Substitutions in a minibinder against a DUF1439 domain-containing protein

The target was a DUF1439 domain-containing protein from Burkholderiales.

Target sequence: MRMWLAMVALGLLLGCSPEYNWRQMDVAGGMVQALFPDRPDVVRRTLKFAGQDVDFTMTAATVNGAVFAVGYAKLPEALVRDKAGRVRMGQTVVASFYQNLGIDVPDQLPAFGRPFDITGRPDGKKTMRLRAVTWVLPHALVEGIVTARADEFPESQANEFLQGLKAGDQ

Starting binder sequence: MDLVLQGILFFKKNGKRKIDFILKDKKTGKWYVEDLEGNRKEITEEQVKELLSKHSFVTPSLD

The predicted pose of the binder on its target:
Amino acid sequence: MRMWLAMVALGLLLGCSPEYNWRQMDVAGGMVQALFPDRPDVVRRTLKFAGQDVDFTMTAATVNGAVFAVGYAKLPEALVRDKAGRVRMGQTVVASFYQNLGIDVPDQLPAFGRPFDITGRPDGKKTMRLRAVTWVLPHALVEGIVTARADEFPESQANEFLQGLKAGDQ
Amino acid sequence: MDLVLQGILFFKKNGKRKIDFILKDKKTGKWYVEDLEGNRKEITEEQVKELLSKHSFVTPSLD
Repeated sequence: MRMWLAMVALGLLLGCSPEYNWRQMDVAGGMVQALFPDRPDVVRRTLKFAGQDVDFTMTAATVNGAVFAVGYAKLPEALVRDKAGRVRMGQTVVASFYQNLGIDVPDQLPAFGRPFDITGRPDGKKTMRLRAVTWVLPHALVEGIVTARADEFPESQANEFLQGLKAGDQ
Repeated sequence: MDLVLQGILFFKKNGKRKIDFILKDKKTGKWYVEDLEGNRKEITEEQVKELLSKHSFVTPSLD
């Protein structure tokens, strides 16, 4: 009896991690399940790719100077029918991560579905690190991204965030 | 004007969460930053590089 009171008292301390407030979220209308380290913001914008309008949603939380983001692009029917076009779009997304970090795009890009890291200096001075994963699905392109200063990169939280992403049943 | 999204910035200003877009005009090559309210300001390429050193990105158009 008295031992469970001590366990209950210890349990009341579970809310003492103010930097990270992990939240399970359904993103992009439930098409992606994500575990965010804090309450995210949602941004929507129409993009162009290969002459097609693509609905894009970015859901992101910022904690301790690190951005944890999920990008979701709903594919128009023309791209749903065009596997080579979807692959090319995914390759363009991955290439853009290198470009945004001020690094030449490598001849061989990281594989879809596997996390990868890039370190670069967009302004030639501050070193930034990006960890990302990209999925090319029949009806959507999904990206998970963590970006921070390299000397402050949240290794365990980035792994937890990216490993917790569930993009499609395939 | 033919604006292409080059990046989305997530940051804090005065304790408030802020989101800005980095845009490039394909016709003129000029760069802009735009907030969620649509307020747009022309910026230099060097300012773009500085802003991208803070936080991250979105897929550019292939065109």

Every structure and binding outcome here came from computation, not from experiment.

We began with R17E, which in the prediction rendered the binder far less sticky toward the target. The binder's Arg17 had formed a salt bridge with target Asp41 and a hydrogen bond to the backbone of target Arg39. Glutamate could not be placed with confidence, plausibly because it put a negative charge beside the aspartate. The starting design remained our reference, the best so far.

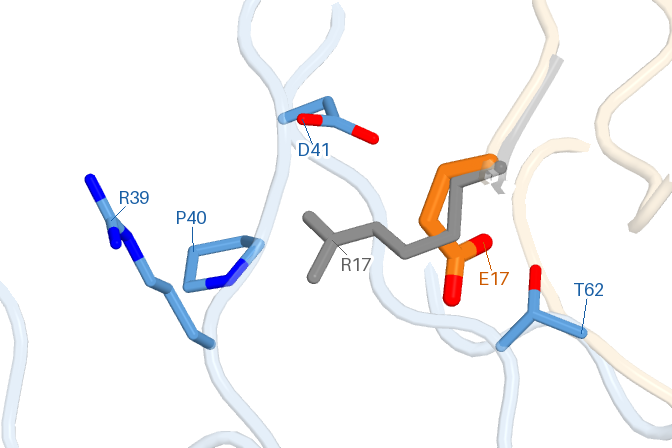
R17E overlaid on the earlier pose near target Arg39 and Asp41, with the old side chain gray, the new one orange and target residues blue. Here and below, any dashes link polar atoms that lie close in one sampled model; the discussion ignores those that don't recur across predictions.

F57D likely made the binder much looser than the reference. Its Phe57 had rested against target Met58, Asn100, Glu143 and Ile145. Aspartate left the binding mode uncertain, probably because it removed a broad nonpolar surface and brought an acid toward Glu143.

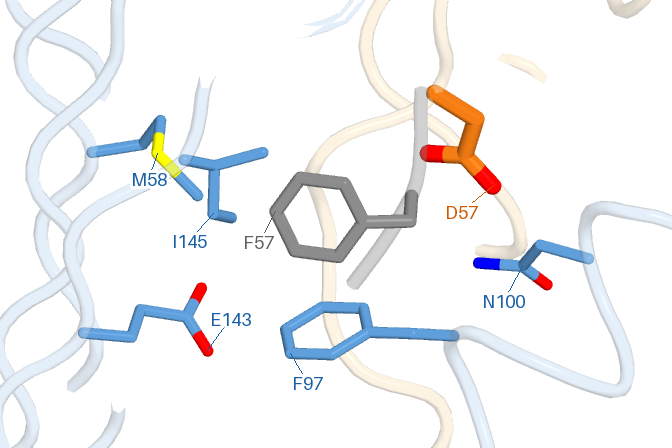
F57D with target Met58, Asn100, Glu143 and Ile145.

According to the model, S56R sharply decreased binding. The binder's Ser56 had only grazed target Val67 and Thr147, yet with arginine no reliable complex emerged. A long, charged side chain may have had no room there.

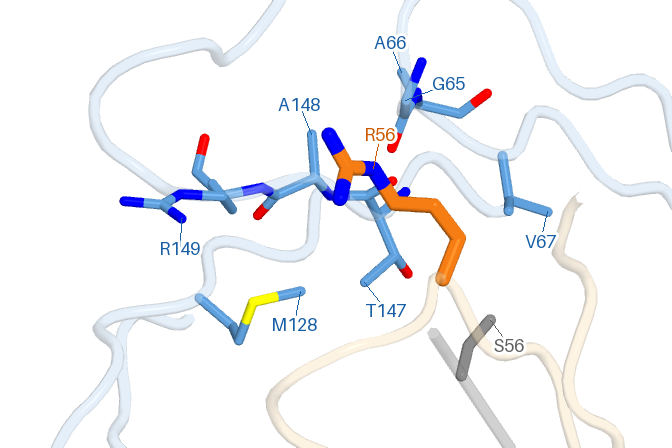
S56R overlaid on the earlier pose near target Val67 and Thr147.

Once V58Y was introduced, predicted binding was neither tighter nor weaker. The binder's Val58 had brushed target Met58, Ser96 and Asn100, whereas tyrosine lay against target Phe56, Met58, Glu143 and Ile145 and hydrogen-bonded to Glu143. The extra contact brought no evident benefit, so valine stayed.

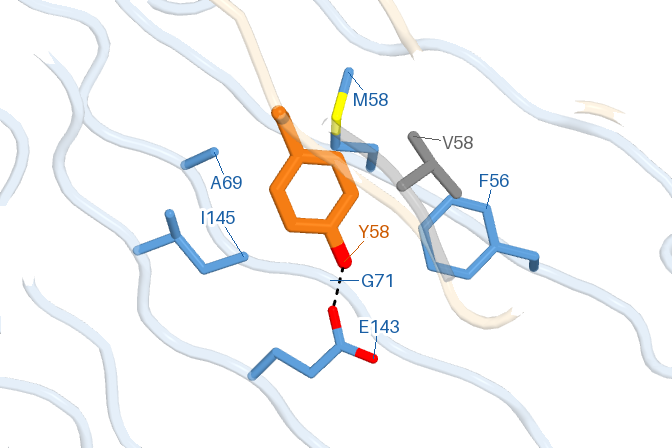
V58Y with target Phe56, Met58, Glu143 and Ile145.

With R17Y, the binder was expected to fall far short of the reference. Its position on the target again became uncertain. Since a neutral ring fared badly just as an acid had, the common cause was probably loss of the arginine and its pairing with target Asp41.

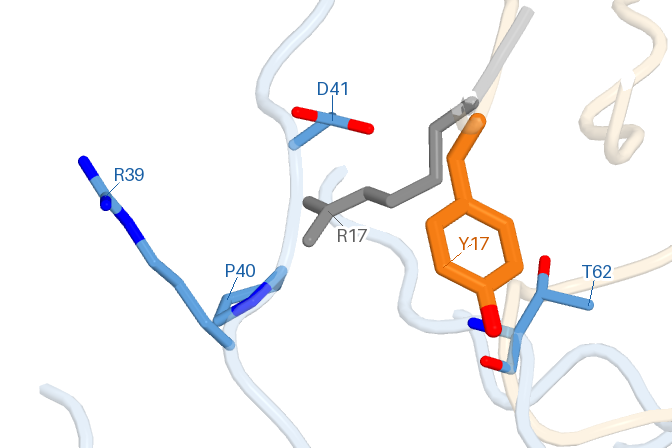
R17Y overlaid on the earlier pose near target Arg39 and Asp41.

The binder with L5R was predicted to bind much less avidly. Its Leu5 had nestled against target Arg45 and Leu47, and the variant had no dependable pose. Arginine presumably spoiled a greasy contact while setting one positive charge beside another.

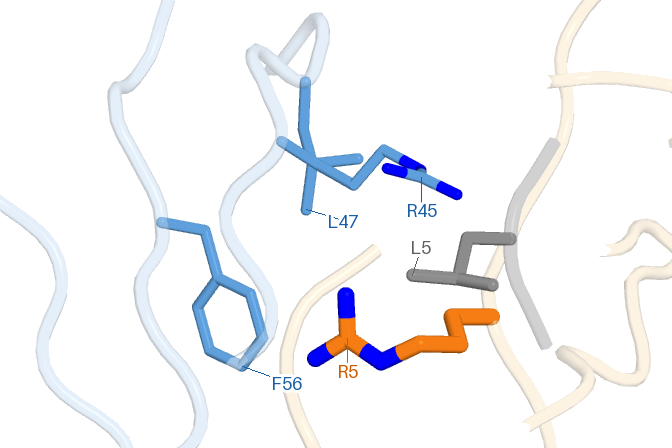
L5R with target Arg45, Leu47 and Phe56.

In the prediction, S56N left the binder less sticky, though the drop was smaller than with arginine. The model again could not settle on a complex. Both replacements were larger than serine, suggesting limited space beside target Val67 and Thr147.

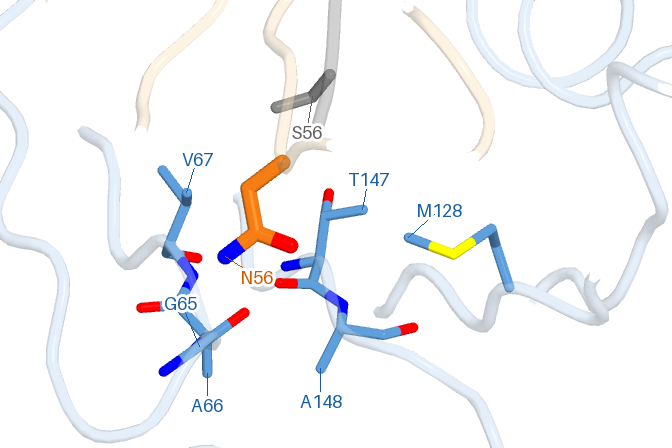
S56N overlaid on the earlier pose near target Gly65, Val67 and Thr147.

P60I likely made the binder far tighter than the reference. Its Pro60 had made only glancing contact with target Thr92 and Ser96, while isoleucine reached the hydrophobic side chains of target Leu47, Phe56 and Val93. Isoleucine also suits a strand, where proline restricts the backbone and lacks an amide hydrogen, so both packing and geometry may have helped. This design became the reference.

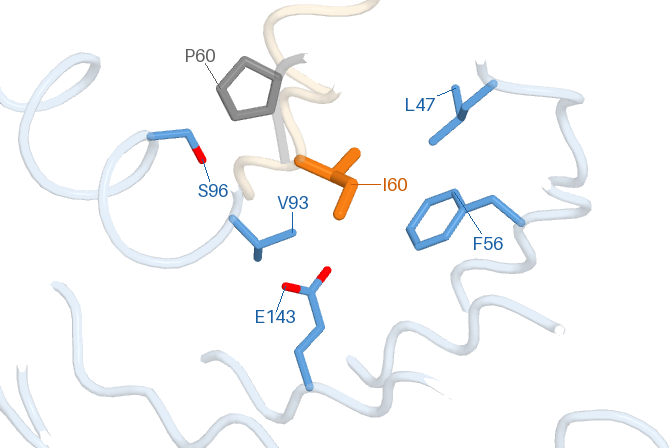
P60I with target Leu47, Phe56 and Val93.

According to the model, L36R increased binding further. In a binder loop, Leu36 had scarcely reached target Val43. Arginine lay against that valine and hydrogen-bonded to the backbone of target Val42, as its length and polar tip allow. That bond may explain the gain, although contacts elsewhere shifted too. Arg36 was carried forward with Ile60.

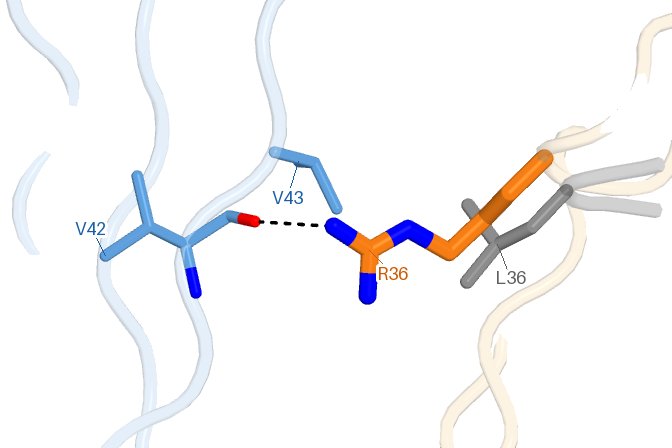
L36R with target Val42 and Val43.

Once I60F was introduced, the modelled binder was neither tighter nor weaker. In the current reference, its Ile60 touched target Phe56, Val93, Phe97 and Glu143. Phenylalanine kept these and added target Leu47. The patch apparently accepted either hydrophobic residue, and isoleucine stayed.

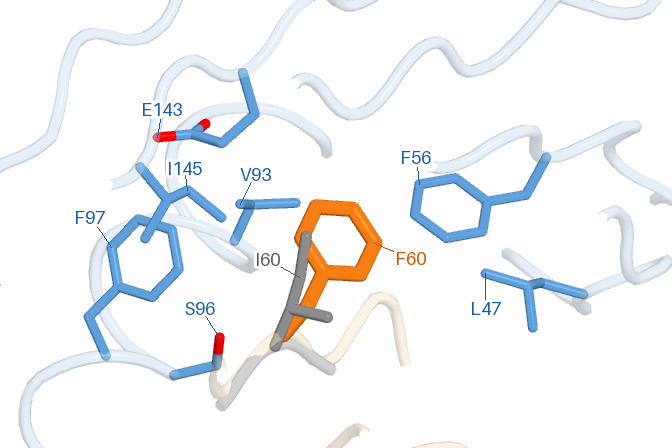
I60F with target Leu47, Phe56, Val93, Phe97 and Glu143.

With F57N, the binder was expected to underperform the reference badly. By now its Phe57 sat against target Pro122, Met128 and Thr147, whereas asparagine only skimmed target Val67 and Thr147. Taken with the aspartate result, this suggested that the position needed nonpolar bulk, and that avoiding a charge was not enough.

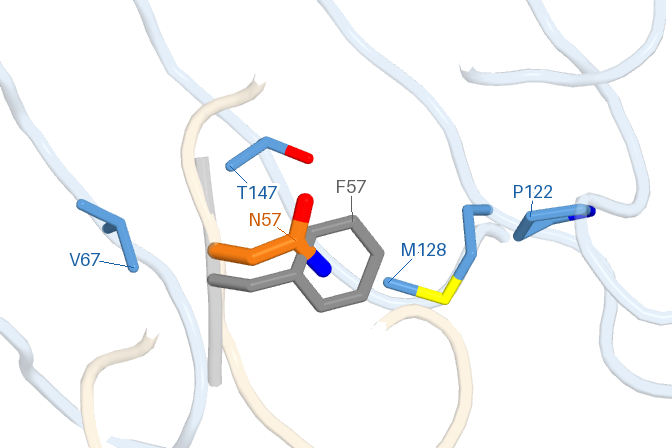
F57N with target Val67, Pro122, Met128 and Thr147.

The binder with G7Y was predicted to bind more avidly than the reference. Its Gly7, in the first strand, had made no lasting contact. Tyrosine leaned on target Asn100 and hydrogen-bonded to that residue's backbone, plausibly supplying a new anchor. Nearby, the binder's Thr59 gained contacts with target Phe97 and Asn100. Tyr7 joined Arg36 and Ile60 in the new reference.

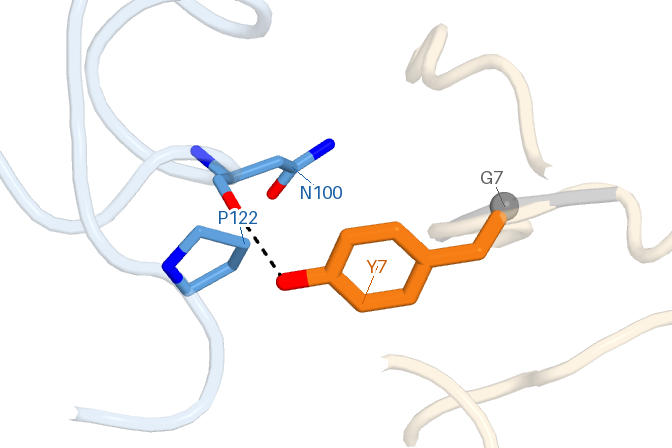
G7Y with target Asn100 and Pro122.

Tried on this background, I60F left the binder no more or less sticky in the prediction. Isoleucine had contacted target Phe56, Val93 and Phe97. The ring kept the first two and exchanged Phe97 for target Leu47, Leu141 and Glu143. Extra bulk again seemed to add nothing, and Ile60 was retained.

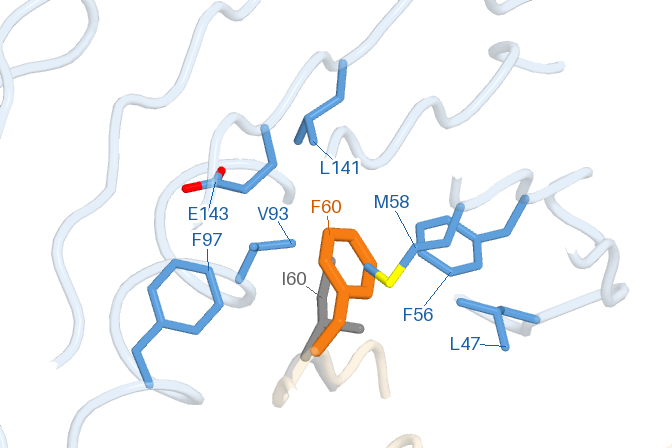
I60F with target Leu47, Phe56, Val93, Phe97, Leu141 and Glu143.

F21Y likely made the binder neither tighter nor looser. Its Phe21 had lain across target Val43 and Arg45, and tyrosine held on to Arg45 alone. The added hydroxyl found no hydrogen-bond partner on the target, and phenylalanine stayed.

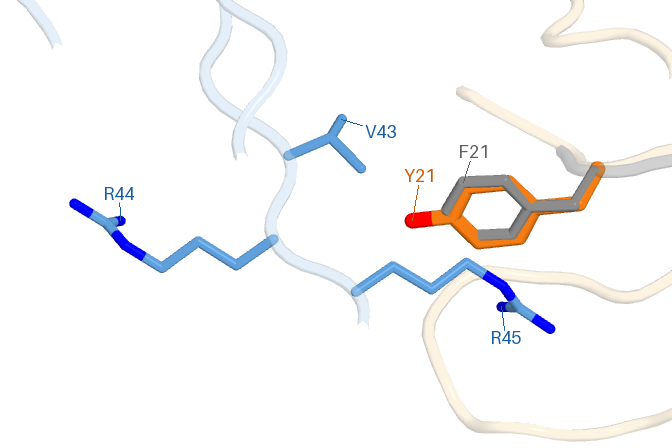
F21Y with target Val43 and Arg45.

According to the model, F10M left binding essentially unaffected. Methionine covered target Ala60 and Val67 just as the binder's Phe10 had, suggesting that nonpolar contact mattered here more than aromaticity. The reference was unchanged.

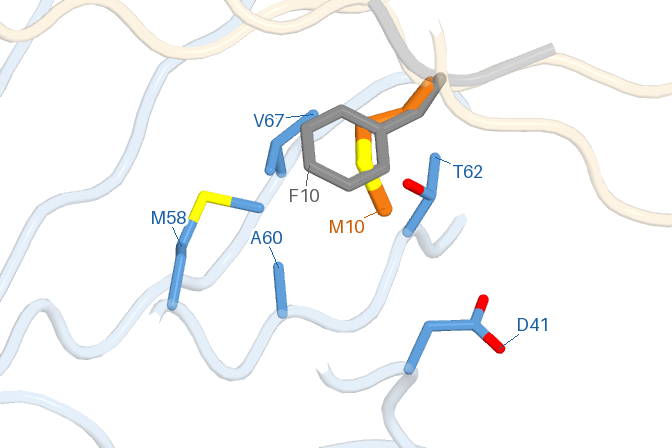
F10M with target Ala60 and Val67.

Once T59Y was introduced, predicted binding became much weaker. The binder's Thr59 had touched target Phe97 and hydrogen-bonded to target Asn100. Tyrosine lost both interactions, though it still touched Asn100 and extended to target Leu101, Pro122, Leu130 and Thr147. The binder's Phe57 meanwhile lost its hold on Leu101 and Thr147, so the new ring may have crowded out an important neighbour. Threonine stayed.

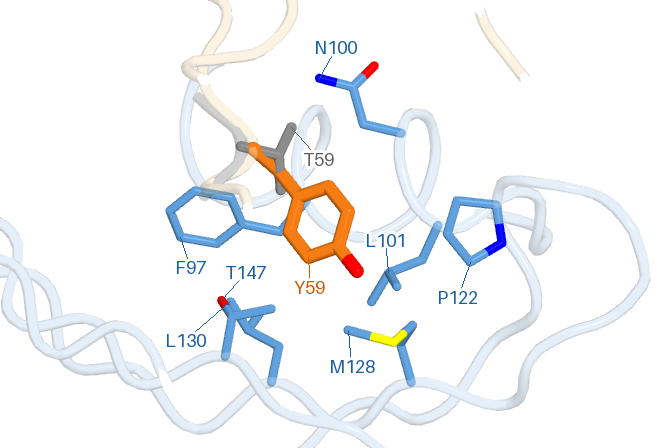
T59Y with target Phe97, Asn100, Leu101, Pro122, Leu130 and Thr147.

With K54I, the binder was expected to track the reference closely. Its Lys54, on the helix, had no persistent target contact, and isoleucine only brushed target Lys126. The position probably lay too far out to matter, and lysine stayed.

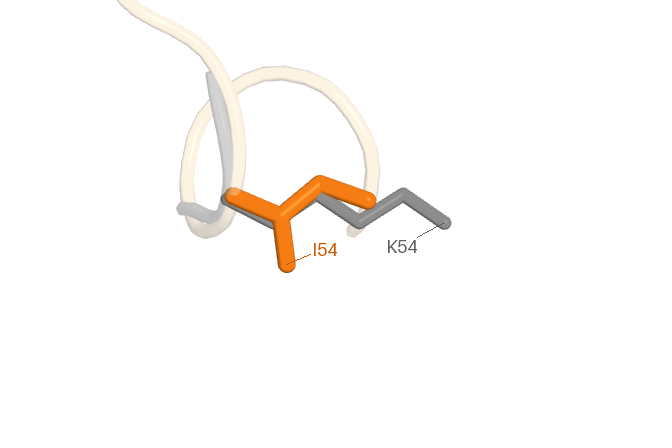
K54I, with no target residue close enough to be drawn.

The best design overall therefore combined G7Y, L36R and P60I, and was predicted to bind far better than the starting one.

Final binder sequence: MDLVLQYILFFKKNGKRKIDFILKDKKTGKWYVEDREGNRKEITEEQVKELLSKHSFVTISLD

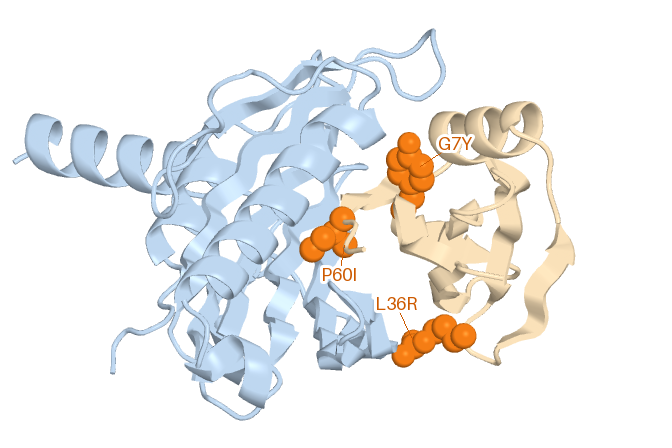
The final complex, with the target pale blue, the binder pale orange and the side chains that differ from the start as orange spheres.

So what did this target want? The predictions favored a binder strand with substantial hydrophobic residues at two positions: Phe57 against target Leu101, Pro122 and Met128, and isoleucine or phenylalanine at 60 against target Phe56 and Val93. Around these they favored small residues, namely Ser56, which ended up hydrogen-bonded to the backbone of target Gly65, and Thr59, bonded to target Asn100.

Along the target's strands, they favored the binder's Leu5 on Leu47, its Arg17 paired with Asp41, and its Arg36 reaching the backbone of Val42. The binder's Tyr7 added a bond to the backbone of target Asn100. Binder positions 10, 21, 54 and 58 tolerated the one alternative tried at each, without gain.

The predictions argued against replacing the binder's Arg17, putting a positive charge at 5, placing small polar residues at 57, enlarging 56 or 59, and keeping proline at 60. Additional contacts alone did not ensure better predicted binding, especially when a larger side chain disturbed those already in place.